# Designing a nanobody against a hemerythrin-like protein

The target is a protein from Campylobacterota containing a hemerythrin-like metal-binding domain, and the sequence may cover just that domain.

Target sequence: MEFYMIELNTIPLVPIDSMNETHLEEVEIINTLLTQLQAKADFVVISKTFEELLEHMQEHFATEEKMMQDAHYPSFRMHKADHDKVLNETRYAEMEWRNRKEIDALKAYFEEEILTWLDQHIKAMDTPMADFLGTKHARYGL

Starting nanobody (VHH): QVQLQESGGGLVQAGGSLRLSCAASGSISSVIIVGWYRQAPGKQREFVAISNGLQAVYAGSVKGRFTISRDNAKNTVYLQMNSLEPEDTAVYYCNVYLGTTKYWGQGTQVTVSA

The site spans target loop residues L8 through P15 and helical residues D17, N20, E21, L24, E25 and E28, with A138, R139 and L142 nearby. Numbering runs sequentially along each chain rather than following an antibody scheme.

All structures and outcomes here come from a model's predictions, and none is measured. Each variant is compared with the parent sequence, the best design up to that point.

## 1. N52W and Q55V

Problem: What happens when the binder's CDR2 takes both N52W and Q55V?

Solution: Predicted binding is greatly reduced, and the model cannot place the variant reliably. In the parent, binder N52 hydrogen-bonds to the backbone of target N9 and I11 and rests against N9 and L13, while binder Q55 touches target L13. Bulky tryptophan probably cannot reproduce those bonds, although Q55V may also contribute.

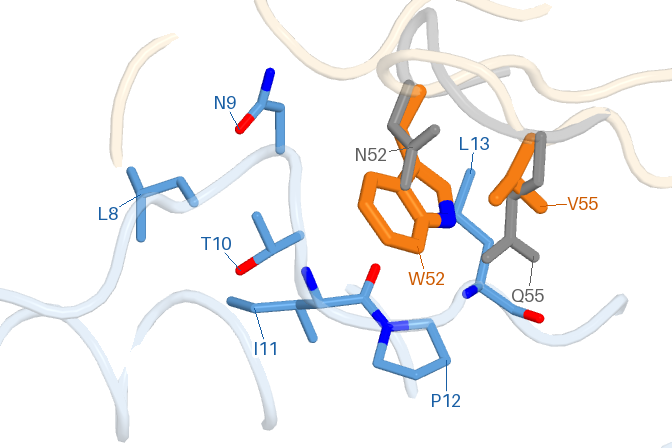
N52W and Q55V laid onto the parent's pose near target L8 through L13, with old side chains gray, new ones orange and target residues blue. Throughout, dashed lines are the polar contacts of just the one model drawn; the text counts only contacts that most of the models share.

## 2. G53A and V57I

Problem: G53A and V57I each add a carbon to CDR2. How does the variant compare?

Solution: Predicted binding is improved. Binder G53 has no consistent contact, whereas A53 touches target N9 and forms a backbone-to-backbone hydrogen bond with it. Binder I57 keeps valine's contacts with target L13 and P15 and adds V14. A closer fit along the loop plausibly outweighs the lost hydrogen bond from binder Y97 to target D17. Both mutations carry forward.

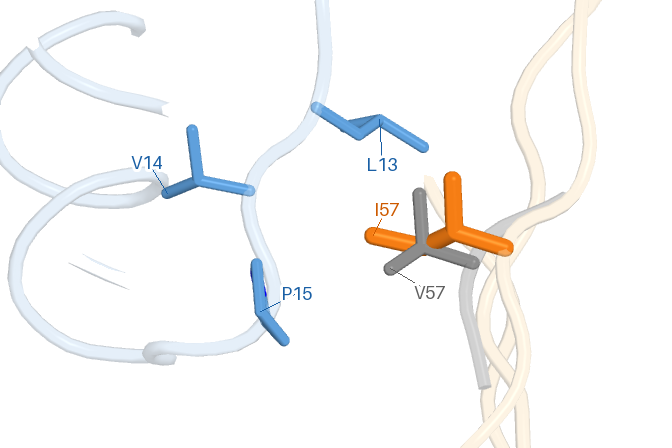
V57I beside target L13, V14 and P15.

## 3. A53F and L54A

Problem: What follows from A53F and L54A, at neighboring CDR2 positions?

Solution: The variant is far inferior by the score, with no dependable binding mode. The parent's A53 lies against target N9, and its L54 against target T10. Phenylalanine may crowd the close backbone approach, or alanine may leave T10 uncovered. The parent stays.

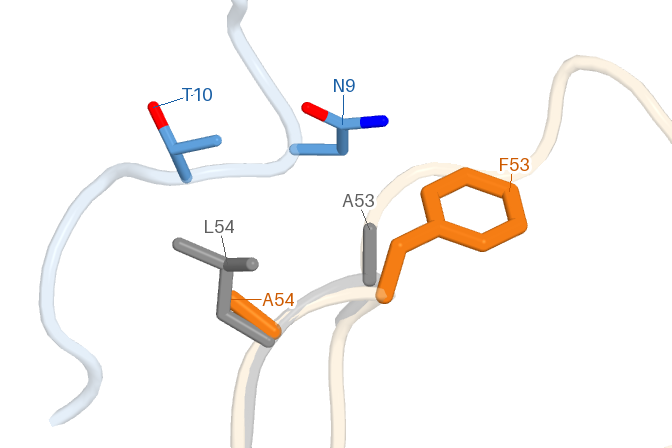
A53F and L54A with target N9 and T10.

## 4. N52Y

Problem: How does the binder fare with N52Y alone?

Solution: This mutation is predicted to impair binding severely, leaving the complex's arrangement uncertain. The loss can be assigned to binder position 52. Asparagine's short amide can both donate and accept hydrogen bonds, which suits the backbone of target N9 and I11. Tyrosine's hydroxyl likely sits too far out to substitute.

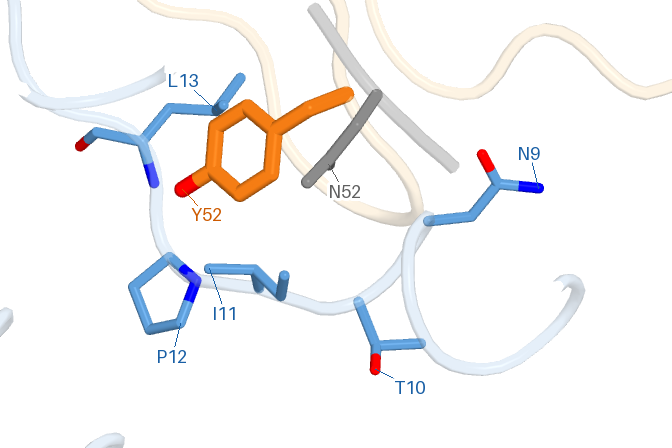
N52Y laid onto the parent's pose beside target N9 through L13.

## 5. I50L

Problem: I50L moves a side-chain branch in CDR2. What is the effect?

Solution: Predicted binding is improved, and L50 joins the parent sequence. Binder I50 sits against target L13, whereas leucine only grazes target L13, V14 and N20. These contacts do not explain the gain.

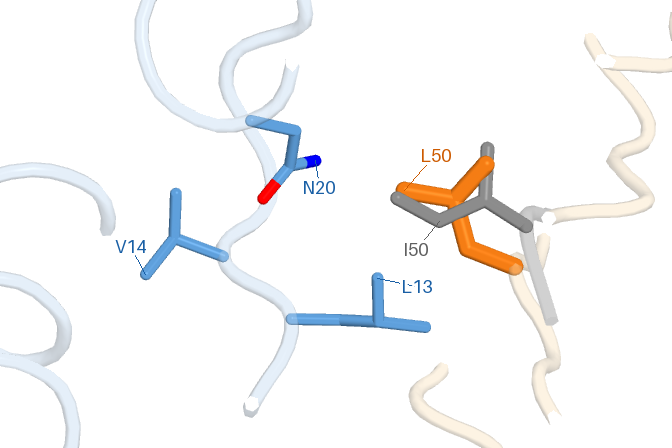
I50L near target L13, V14 and N20.

## 6. I32V and L54Q

Problem: How does I32V in CDR1 combine with L54Q in CDR2?

Solution: The variant is superior by the score and becomes the parent. Binder V32 keeps isoleucine's contacts with target L8, N9 and L24, and binder Q54 meets target T10 as leucine does. Glutamine may suit that polar neighbor, but the unchanged contacts neither explain the gain nor single out a mutation.

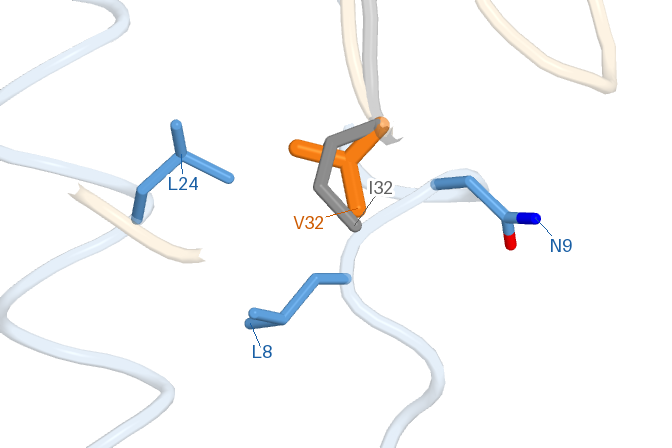
I32V with target L8, N9 and L24.

## 7. I33D and N52D

Problem: What do aspartates do in CDR1 and CDR2, through I33D and N52D?

Solution: Predicted binding is sharply reduced, and no reliable complex emerges. The parent's I33 lies against target L13 and L24, a hydrophobic setting ill suited to charge. At binder position 52, aspartate keeps asparagine's shape but loses its side-chain hydrogen-bond donor. Either change could be responsible.

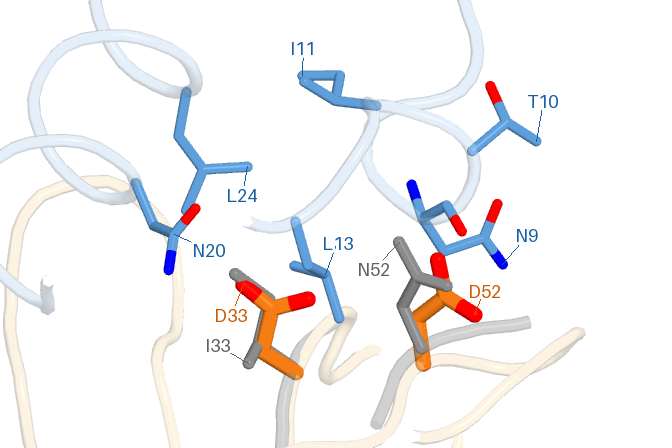
N52D and I33D laid onto the parent's pose near target N9, T10, I11, L13, N20 and L24.

## 8. N52F and T100S

Problem: How does N52F perform alongside T100S in CDR3?

Solution: The pair is predicted to impair binding greatly, and the binder's position is unresolved. Phenylalanine has no polar group for the target backbone at N9 and I11. Serine removes a methyl from binder T100, which touches target L24, E25 and E28. Given the N52Y result, N52F could suffice, so little can be concluded about T100S.

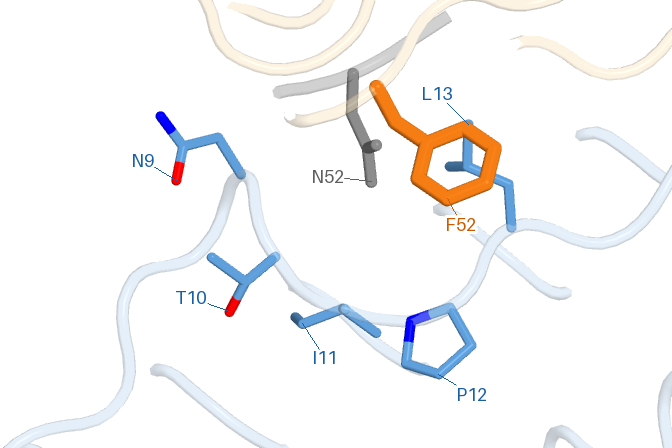
N52F laid onto the parent's pose beside target N9 through L13.

## 9. I33Y and A53P

Problem: What results from I33Y in CDR1 with A53P in CDR2?

Solution: Predicted binding is reduced. Binder Y33 keeps target L13 and L24 and also reaches N20. Binder P53 still touches target N9 but loses the backbone hydrogen bond, consistent with proline lacking an amide hydrogen.

Elsewhere, binder V32 leaves target N9, binder T100 leaves target L24, and the bond from binder Y97 to target D17, present again in this parent, breaks. Either ring could have shifted the fit.

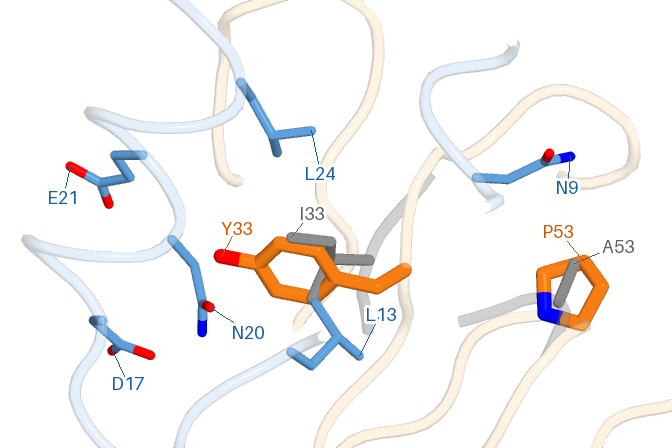
I33Y and A53P with target N9, L13, D17, N20, E21 and L24.

## 10. I33P and N52L

Problem: How does the binder respond to I33P with N52L?

Solution: By the score it is far inferior, and the model finds no convincing placement. Leucine is close to asparagine in size but cannot form its side-chain bonds to the target loop. Proline may also distort CDR1 where binder I33 meets target L13 and L24.

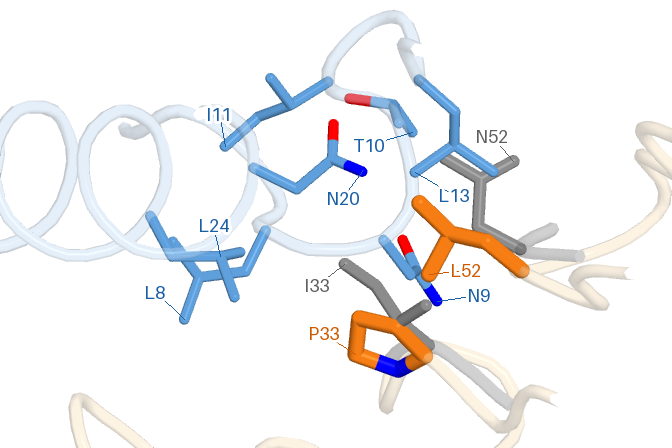
N52L and I33P laid onto the parent's pose near target L8 through I11, L13, N20 and L24.

## 11. A56T and G99R

Problem: What comes of A56T in CDR2 and G99R in CDR3?

Solution: The pair is predicted to improve binding, and both mutations are kept. Binder G99 only brushes target L8, L24 and E28, whereas R99 lies along L8 and forms a salt bridge with E28. Binder position 56 has no consistent contact before or after, so arginine is the likelier cause, though it is not tested alone. The gain comes despite framework Y37 losing its hydrogen bond and packing with target D17.

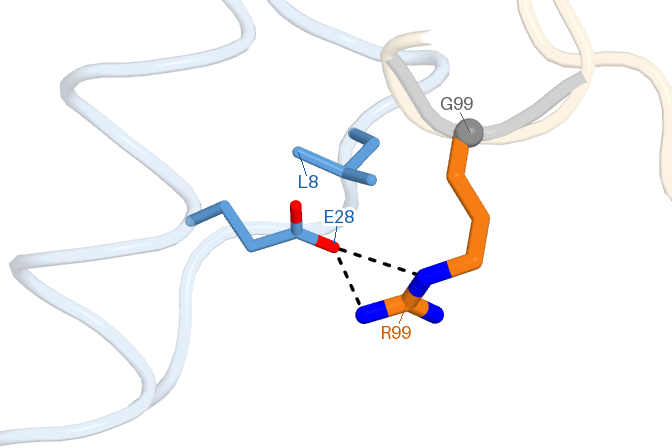
G99R with target L8 and E28.

## 12. I33D and Y97R

Problem: I33D and Y97R introduce opposite charges in CDR1 and CDR3. What happens?

Solution: Predicted binding is greatly reduced, with no trustworthy arrangement. The parent's Y97 hydrogen-bonds to target D17 and rests against E21 and L24. Arginine might seem suited to those acids, but it gives up the aromatic ring, while D33 again puts charge beside target L13 and L24. The two effects cannot be separated.

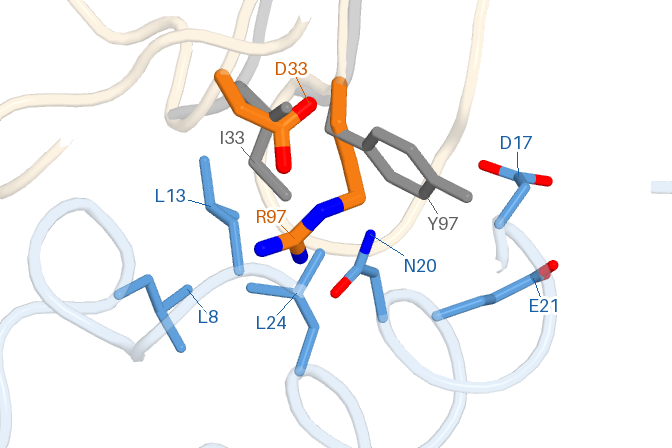
Y97R and I33D laid onto the parent's pose near target L8, L13, D17, N20, E21 and L24.

## 13. N52I and Y97S

Problem: What is the effect of N52I together with Y97S?

Solution: The variant is far inferior by the score and cannot be positioned with confidence. Isoleucine lacks the amide that binder N52 offers the target backbone. Serine keeps a hydroxyl at binder position 97 but is probably too short to reach target D17 or cover E21 and L24.

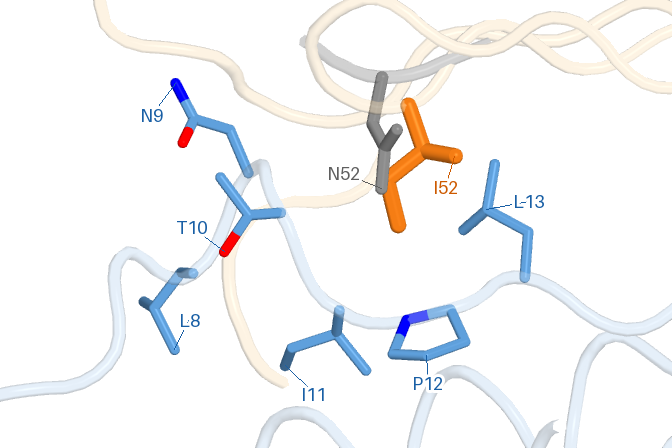
N52I laid onto the parent's pose beside target L8 through L13.

## 14. N95T

Problem: How does N95T, at the base of CDR3, compare with the parent?

Solution: It is predicted to impair binding. Binder N95 makes only glancing contact with target D17, and threonine makes no consistent contact. Binder Y37 touches D17 again, but binder K102 loses its salt bridge to target E21. N95 may therefore help position its neighbors against the acidic helix.

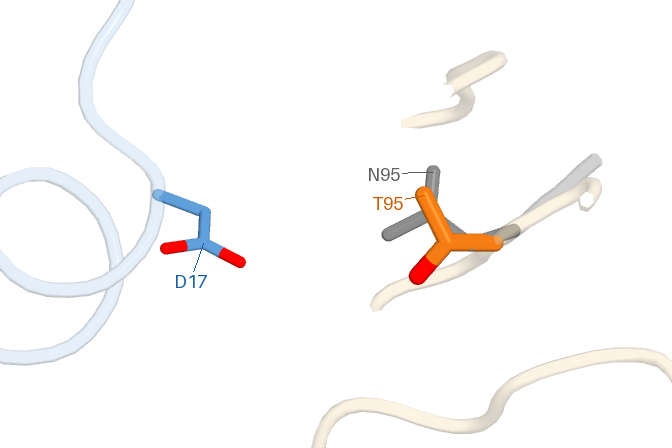
N95T near target D17.

## 15. V32D and I57V

Problem: What happens when V32D accompanies I57V, a return to the starting residue?

Solution: Predicted binding is much reduced. Binder D32 keeps target L8 and N9 but loses L24, and binder V57 keeps target L13 and P15 but loses V14. Binder Y37 regains its hydrogen bond and packing with target D17, and binder R99 lies closer against target E28, without rescuing the variant. Charge beside the target's leucines is a plausible cause, although I57V may contribute.

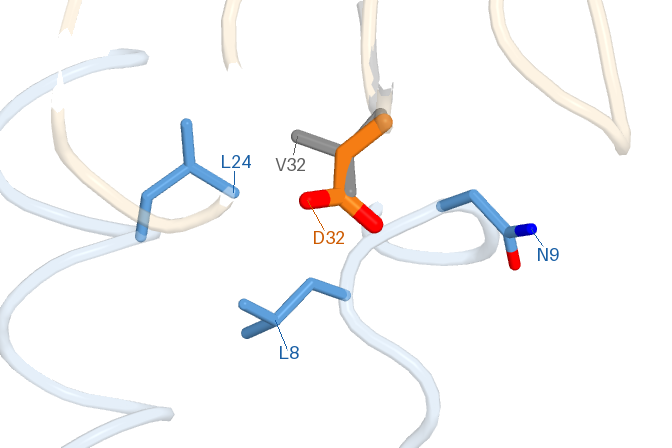
V32D with target L8, N9 and L24.

## 16. Y97P and R99K

Problem: How does CDR3 respond to Y97P and R99K?

Solution: The mutations are predicted to impair binding severely, and no reliable complex is modelled. Proline removes binder Y97's hydroxyl and aromatic ring, which serve target D17, E21 and L24, and may bend the loop. Lysine retains the charge that binder R99 offers target E28, so Y97P is the stronger suspect, though unproven.

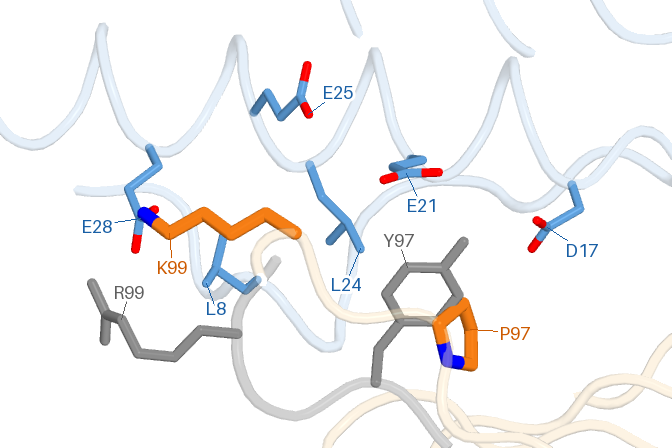
Y97P and R99K laid onto the parent's pose near target L8, D17, E21, L24, E25 and E28.

## The best design

Variant 11 is the best overall, carrying I32V, I50L, G53A, L54Q, A56T, V57I and G99R. Its predicted binding is greatly improved over the start, and its interface is modelled with confidence.

Final sequence: QVQLQESGGGLVQAGGSLRLSCAASGSISSVVIVGWYRQAPGKQREFVALSNAQQTIYAGSVKGRFTISRDNAKNTVYLQMNSLEPEDTAVYYCNVYLRTTKYWGQGTQVTVSA

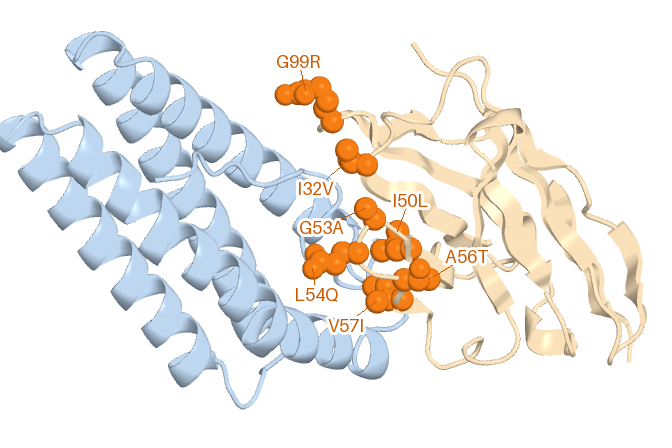
The final complex, with the target pale blue, the binder pale orange and side chains differing from the start as orange spheres.

## What this target wants

Along the target loop, the predictions favor backbone hydrogen bonds from binder N52 and a small A53. Every variant replacing N52 fares far worse, though only N52Y is tested alone. Binder Q54 meets target T10, and Q55 touches target P12 and L13 and bonds to the L13 backbone.

For the target's hydrophobic residues, they favor aliphatic side chains: binder V32 and I33 against L8, L13 and L24, and I57 along L13 through P15. Framework F47 also covers target P15, and leucine outperforms isoleucine at binder position 50.

On the acidic helix, they favor binder Y97 bonding to D17, R99 pairing with E28, and K102 pairing with D17 and E21, with T100 alongside and N95 retained.

The predictions argue against replacing binder N52 or N95. On evidence from paired mutations only, they also discourage aspartate at binder positions 32 and 33, rings at 33 and 53, and giving up Y97.